On the Clp protease adaptor ClpS from a Lentimicrobiaceae bacterium, this nanobody covered a mostly helical surface, where small nonpolar side chains lay among charged and polar ones beside a short loop. The structures and binding effects described here were all computed, and none was measured at the bench.

Target sequence: MGTKEKTSVTPEVVEKEADLKNLILYNDDYNTFDFIIDSLVEVCGHDHNQAENCAIIAHHKGKCHIKKGNMDVIRPIYVEMTNRQITVEIV

Starting nanobody: QVQLQESGGGLVQPGGSLRLSCAASGSVSGIIFMGWYRQPPGKQREWVATIFRVGSINYADSVKGRFAISRDNAKNTVYLQMNDLKPEDTAVYYCNAGLSDSSSWGQGTQVTVSS

Folding the sequences together gives this model.
């Protein structure tokens, strides 16, 4: 009976994946590229090339995905980026 | 790769103070931020305070003005000075360290604010 295979996929694993959040950077007209890049490195832990690519994508496409993780990691980053007046969203 | 050890918890009367410590060891050069969370009895874990490597500090509204986070870079240790403690501050306090692609957690220290 296939219902026994349900026990091999624990609710803990499913809930952990459903709890992952995404942090999205939006383009803005106030911050310089260098400030956004430095912030992505300092706050999100990007290397410089990753941060530069994200800043470019946000500029040209309006937004860029910058971090994925559970809320315990995403919230400190979100708060700091918002305090820097950088537009970010948790989705 | 990063190990965290909390200390300084205990029993304190309302209005009292405690100072928590969190010593980091292992691959500490990769740490971007360290901070504190707490889990009150029967409730979800909640964010308290964070200090970033670059020096930025943020607090949850519920502790702002009463708690102060600080760091000793020479000891790779982060502190949480907790003043004017209230019964609602009763919780297990966890140290957390964020790295580029991972995070690390301590095992927690109990803080109990009670008459």
């Amino acid at each position: 009976m296939g219902t026994k295979e349900k026990t091999s996929v624990t609710p803990e694993v499913v809930e952990k994946e459903a709890d992952l959040k995404n942090l999205i950077l939006y383009n803005d007209d106030y911050n310089t590229f260098d400030f956004i890049i430095d912030s992505l490195v300092e706050v999100c832990g990007h290397d410089h090339n990753q941060a530069e690519n994200c800043a470019i994508i946000a500029h040209h496409k309006g937004k860029c995905h910058i971090k994925k993780g559970n809320m315990d990691v995403i919230r400190p980053i979100y708060v700091e980026m918002t305090n820097r007046q950088i537009t970010v969203e948790i989705v | 790769q990063v190990q965290l050890q909390e200390s300084g918890g205990g029993l304190v009367q309302p209005g009292g103070s405690l100072r928590l410590s969190c010593a980091a060891s292992g691959s500490v050069s990769g740490i971007i931020f360290m901070g504190w969370y707490r889990q009150p009895p029967g409730k979800q874990r909640e964010w308290v305070a964070t200090i970033f490597r670059v020096g930025s500090i943020n607090y949850a509204d519920s502790v702002k003005g009463r708690f102060a986070i600080s760091r000793d870079n020479a000891k790779n240790t982060v502190y949480l000075q907790m003043n004017d403690l209230k019964p609602e501050d009763t919780a297990v306090y966890y140290c957390n360290a964020g790295l580029s692609d991972s995070s690390s957690w301590g095992q927690g220290t109990q803080v109990t604010v009670s008459s």

Residues are numbered sequentially along each chain, without an antibody numbering scheme.

The target's main helix offered D72, V73, R75, P76, I77, V79, E80 and N83, flanked by E42 and V43 on another helix, G45 in the loop and K67 on a strand. From the nanobody's CDR1, I32 lay against target G45, and F33 covered target V73, P76 and I77. In CDR2, T50, F52 and V54 rested on the two helices, while S56 and N58 hydrogen-bonded to target E80. S100 in CDR3 bonded to target G45 and K67. Framework residues Y37, R45 and W105 gathered around target D72, and W47 leaned on target R75 and V79.

Each swap below names a nanobody position, and each variant was built on and compared with the current lead, initially the starting design.

## Variant 1: CDR1, CDR2 and CDR3

F33D/R53S/S103N was predicted to stabilize the complex, and it became the current lead. The contacts did not explain why. Aspartate 33 gave up the ring's hold on target V73, P76 and I77, position 53 had no lasting contact either way, and 103 still only grazed target V73. Nanobody Y37 and W105 gained contact with target V73, and W47 with target P76, but hydrogen bonds to the target backbone at D72 and G45 disappeared.

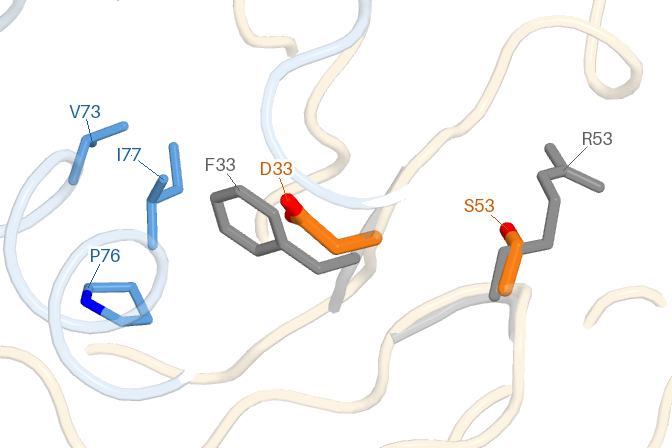
F33D and R53S with target V73, P76 and I77, showing old side chains in gray, new ones in orange and target residues in blue. Dashes in these pictures mark polar contacts in a single prediction; a bond that most other predictions lack is treated as absent in the text.

## Variant 2: CDR2

With T50V/S56Y/N58S, computed binding went down sharply, and the nanobody could not be placed reliably. In the lead, T50 sat on target P76, S56 bonded to target E80, and N58 bonded to target E80 and N83 while touching V79. A bulky tyrosine beside a shortened residue 58 may have disrupted that polar network.

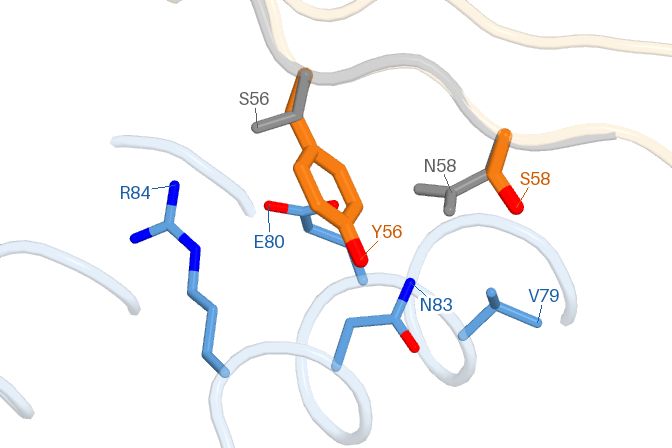
S56Y and N58S laid onto the earlier design's pose, with target V79, E80, N83 and R84.

## Variant 3: CDR2

V54S/S56G/N58M was predicted to destabilize the complex severely. No dependable pose emerged. Glycine and methionine lack side-chain hydrogen-bond donors, so the bonds from 56 and 58 to target E80 could not have survived. Serine also offered less surface than V54 had laid against target E42.

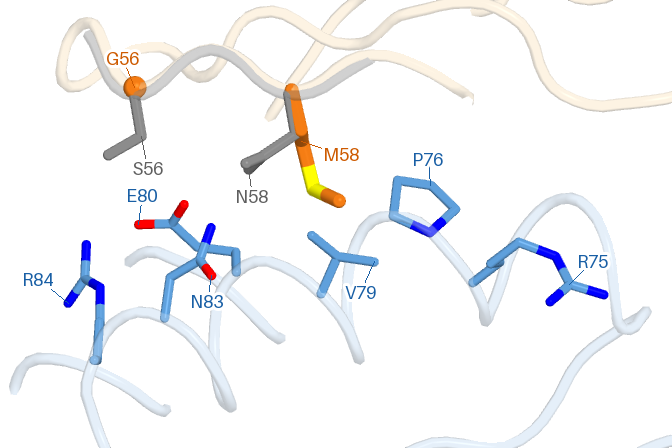
N58M and S56G overlaid on the earlier pose, with target R75, P76, V79, E80, N83 and R84.

## Variant 4: CDR2

Computed binding fell steeply for V54A/N58S, and the binding geometry became uncertain. Both swaps shortened side chains that had touched the target, at E42 for position 54 and at V79, E80 and N83 for position 58. Lost reach was a plausible cause, though the swaps could not be separated.

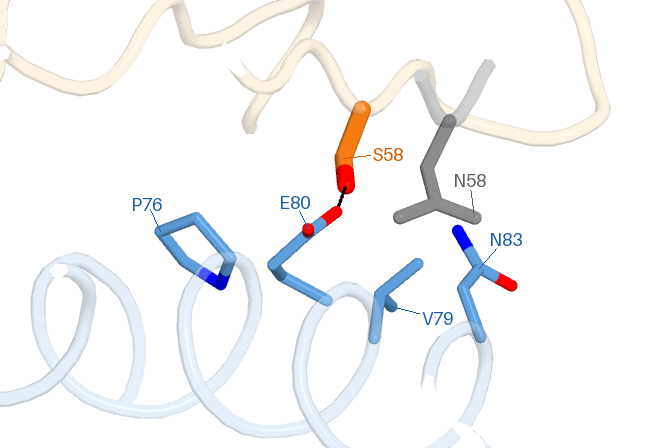
N58S with target P76, V79, E80 and N83.

## Variant 5: CDR1 and CDR3

D33F/G98Q sent computed binding up and became the current lead, keeping S53 and N103. The restored phenylalanine covered target P76 and I77, nonpolar residues that should suit a ring better than a carboxylate. Glutamine 98 reached target V73, where glycine had made no lasting contact.

The pose shifted too. Nanobody Y37 and S100 regained their hydrogen bonds to the target backbone at D72 and G45, and W105 returned to target D72. In exchange, Y37 and W105 left target V73, and S100 lay less closely against target G45. Either swap, or both, could have supplied the gain.

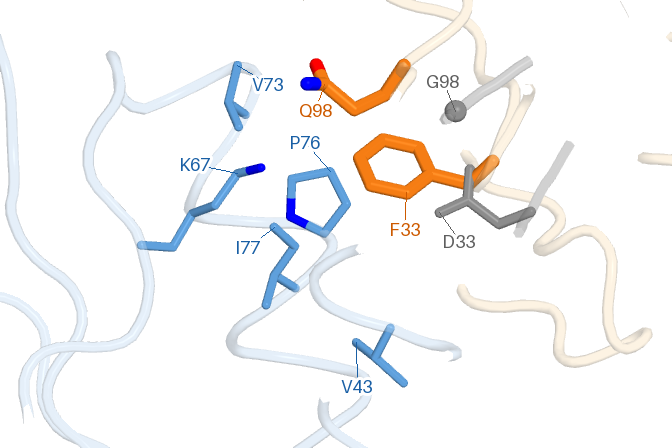
D33F and G98Q with target V43, K67, V73, P76 and I77.

## Variant 6: CDR1, CDR2 and CDR3

F33N/F52V/S100T was predicted to destabilize the complex. Asparagine 33 lost target P76 and I77, valine 52 kept target E80 but lost V43, and nanobody I32 also left target V43. Threonine 100 preserved serine's hydrogen bonds and added contact with target G45, while Q98 gained a bond to the backbone of target V73. Those additions apparently did not offset the removal of both rings.

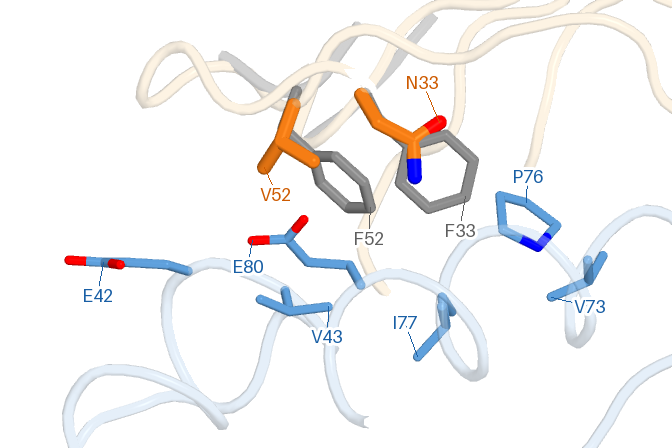
F52V and F33N with target E42, V43, V73, P76, I77 and E80.

## Variant 7: CDR2

For T50S/F52I/N58D, computed binding dropped far below the lead's, leaving no trustworthy pose. Aspartate would put a negative charge beside target E80, where the amide of N58 could donate a hydrogen bond. The other swaps trimmed side chains that had covered target P76 and V43.

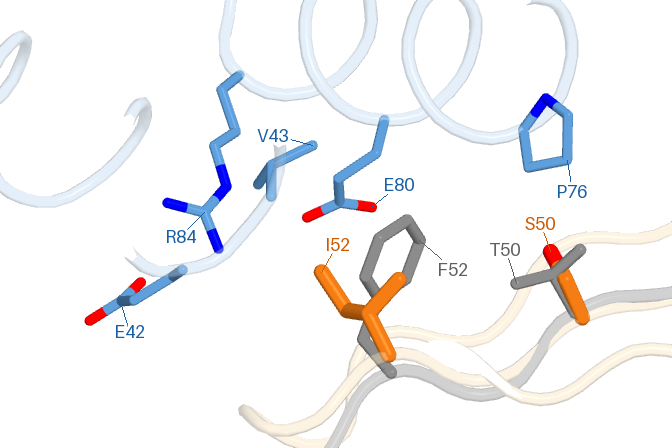
F52I and T50S placed on the earlier pose, with target E42, V43, P76, E80 and R84.

## Variant 8: CDR2 and CDR3

V54S/N58S/S102G was predicted to destabilize the complex greatly. Serine 58 still bonded to target E80 and N83 but lost V79, so hydrogen bonding alone might not replace asparagine. Serine 54 stayed against target E42, position 102 remained out of contact, and S56 gained a bond to target R84. Farther away, I32 lost target V43 and S100 lost its bonds to target G45 and K67, suggesting a wider loosening.

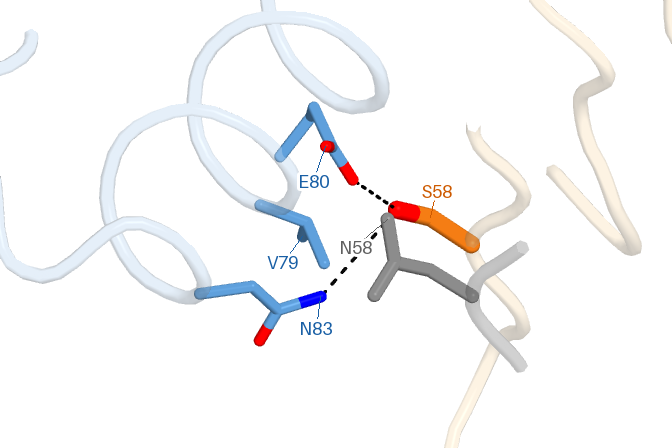
N58S with target V79, E80 and N83.

## Variant 9: CDR2

F52H/S56N brought computed binding down heavily, with no reliable placement of the nanobody. Histidine offered a smaller, more polar ring where F52 had met target V43 and E80. Asparagine could still donate a hydrogen bond, but perhaps not with the geometry that S56 had toward target E80.

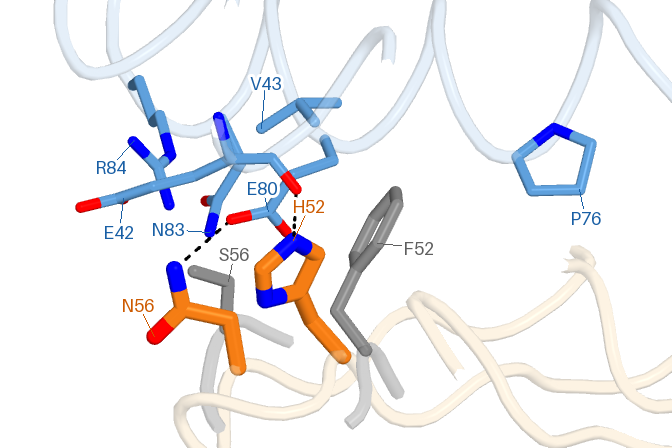
F52H and S56N with target E42, V43, P76, E80, N83 and R84.

## Variant 10: CDR1 and CDR2

I32L/T50D/F52L was predicted to destabilize the complex markedly, and its pose was unresolved. Aspartate 50 would bring a charge against nonpolar target P76, probably at a cost in lost hydration. The leucines stayed hydrophobic but reshaped both side chains that had flanked target V43.

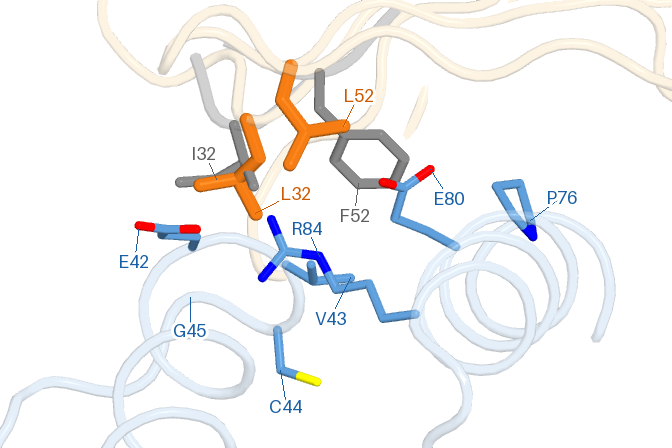
I32L and F52L with target E42, V43, C44, G45, P76, E80 and R84.

## Variant 11: CDR2 and CDR3

Computed binding went far down with F52Y/S53R/Q98R. The pose moved, and tyrosine 52 traded target V43 for contact with P76 and a hydrogen bond to its backbone, while keeping E80. Arginine 53 found no steady partner. Arginine 98 still touched target V73 but brought its positive charge near target K67, a likely source of repulsion.

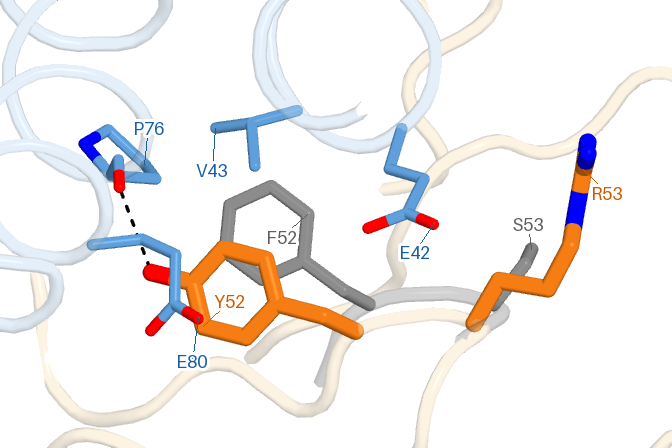
F52Y and S53R with target E42, V43, P76 and E80.

## Variant 12: CDR2 and CDR3

F52Y/N103S was predicted to destabilize the complex. Tyrosine again left target V43 and bonded to the backbone of target P76, while position 103 only brushed target V73 before and after. Tyrosine was thus the likelier cause, though it was not tested alone. The milder loss than in variant 11 suggested that one or both arginines had added to the cost there.

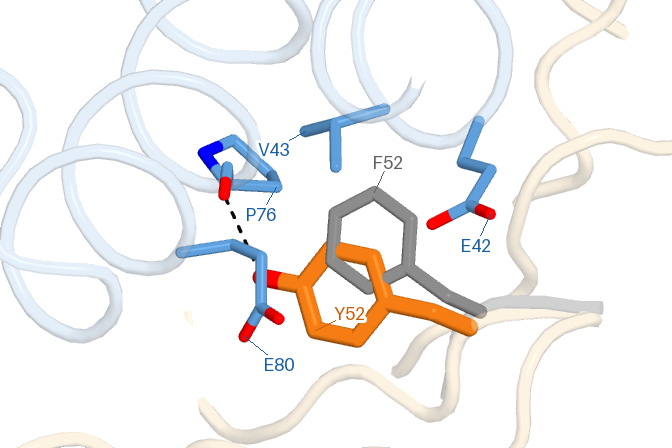
F52Y with target E42, V43, P76 and E80.

## Variant 13: CDR1, CDR2 and CDR3

F33I/T50R/S100N lowered computed binding greatly and yielded no credible pose. A long, charged arginine probably fitted poorly where T50 had met target P76. Isoleucine removed the flat ring over target P76 and I77, and asparagine enlarged the residue that had bonded to target G45 and K67.

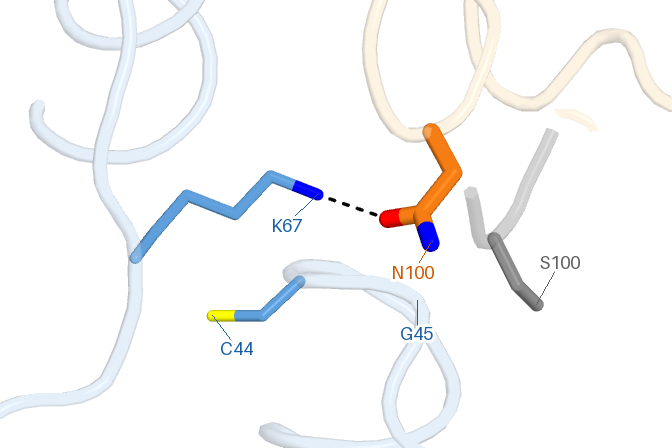
S100N with target C44, G45 and K67.

## Variant 14: CDR1 and CDR2

A large predicted destabilization followed I32N/S56I/N58F, and the nanobody's position was uncertain. The swaps inverted the local chemistry: a polar amide replaced the hydrocarbon against target V43 and G45, while nonpolar groups replaced the donors to target E80. That carboxylate may have been left covered without a partner.

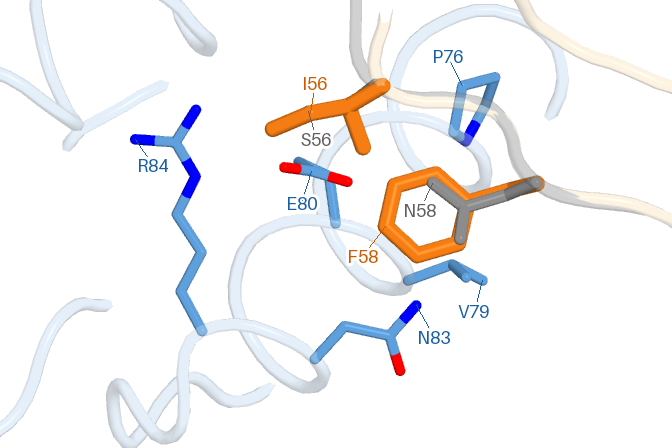
N58F and S56I superimposed on the earlier pose, with target P76, V79, E80, N83 and R84.

## Variant 15: CDR1, CDR2 and CDR3

With F33A/N58F/S100V, computed binding again went down sharply, without a dependable pose. Alanine removed most of the side chain covering target P76 and I77. Phenylalanine 58 could not reproduce the hydrogen bonds to target E80 and N83, and valine lacked the hydroxyl that S100 had offered the backbone of target G45.

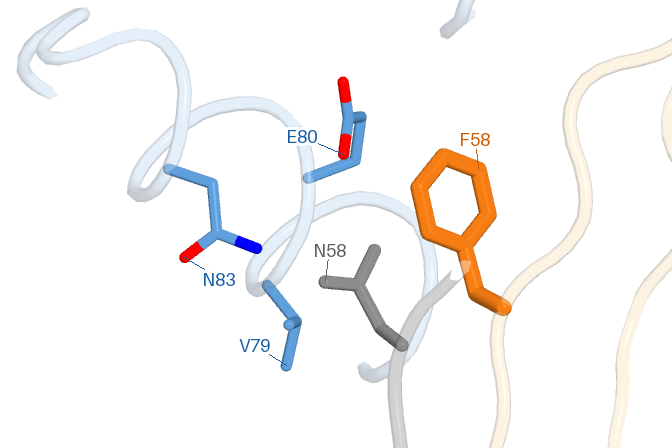
N58F with target V79, E80 and N83.

## Variant 16: CDR2 and CDR3

F52M/L99F/S100D was predicted to destabilize the complex. Flexible methionine kept the ring's partners, target V43 and E80, and position 99 still only skimmed target K67. Aspartate 100 retained the main-chain bond to target K67 and touched target G45, but lost the hydrogen bond there. A carboxylate cannot donate to a backbone carbonyl, which may account for part of the decline.

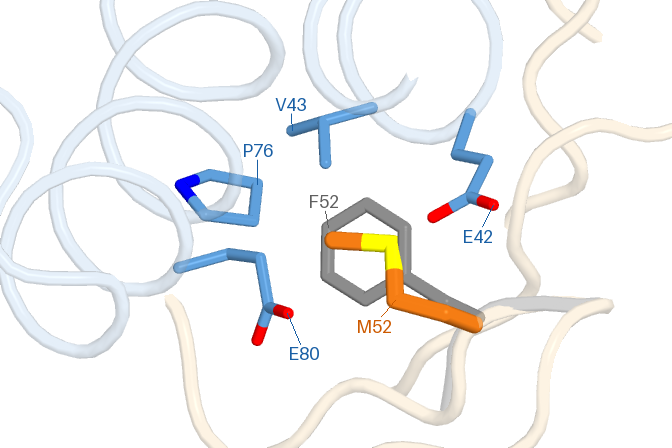
F52M with target E42, V43, P76 and E80.

## Variant 17: CDR1, CDR2 and CDR3

Computed binding went down substantially for F33Y/S56Y/Q98I. Tyrosine 33 kept target P76 and I77 and added a bond to the backbone of target V73, a residue that isoleucine 98 still touched. Tyrosine 56, however, lay against target E80 and R84 without serine's hydrogen bond, and S100 lost its bond to target G45. Those polar losses plausibly outweighed the addition.

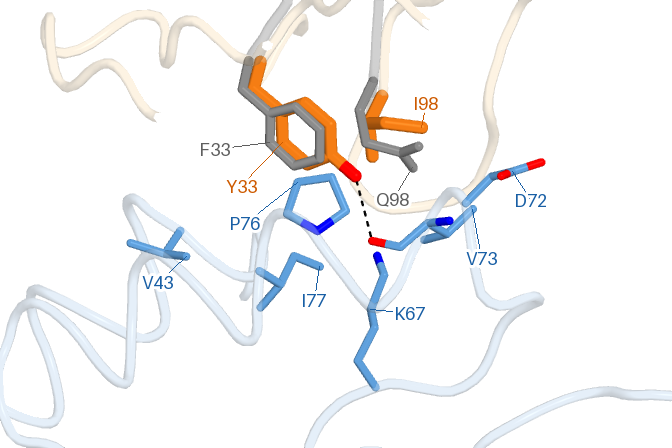
F33Y and Q98I with target V43, K67, D72, V73, P76 and I77.

## What the predictions favored

Variant 5 was the best design overall, with a confidently modelled interface and computed binding far above the start. It carried R53S/G98Q/S103N, with F33 restored.

Final nanobody: QVQLQESGGGLVQPGGSLRLSCAASGSVSGIIFMGWYRQPPGKQREWVATIFSVGSINYADSVKGRFAISRDNAKNTVYLQMNDLKPEDTAVYYCNAQLSDSNSWGQGTQVTVSS

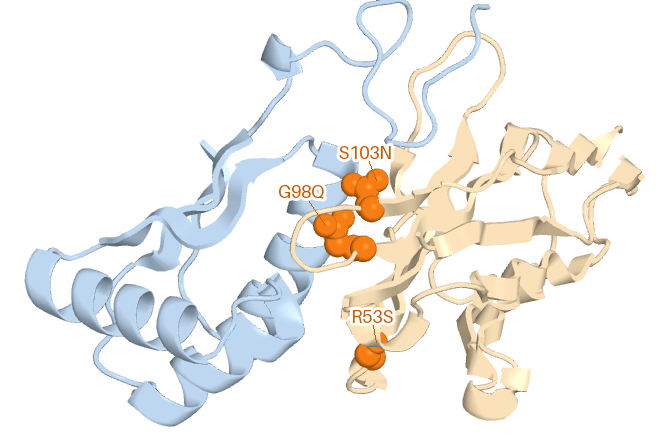
The whole final complex, with the target in pale blue, the nanobody in pale orange and side chains that differ from the start as orange spheres.

Because swaps came in groups, the preferences at single positions remained inferences. The predictions favored nonpolar cover for the target's nonpolar patches: F33 over target P76 and I77, with I32 and F52 against target V43. The case for F33 was less firm, since variant 1 improved without it. No variant replacing F52 matched the lead. Compact, uncharged T50 and V54 suited target P76 and E42.

Around target E80, the predictions favored the small, neutral donors S56 and N58, the latter also reaching target V79 and N83. Every variant that altered either showed a large predicted loss. In CDR3, they favored neutral Q98 against target V73 and a small hydroxyl at 100 for the backbone of target G45. Framework Y37, W47, W105 and R45, with its salt bridge to target D72, completed the interface but were never varied.

The changes to avoid, on these predictions, were charge or bulk at nanobody position 50, nonpolar or acidic groups in place of the donors to target E80, positive charge near target K67, and new hydrogen bonds gained at the expense of cover on target V43.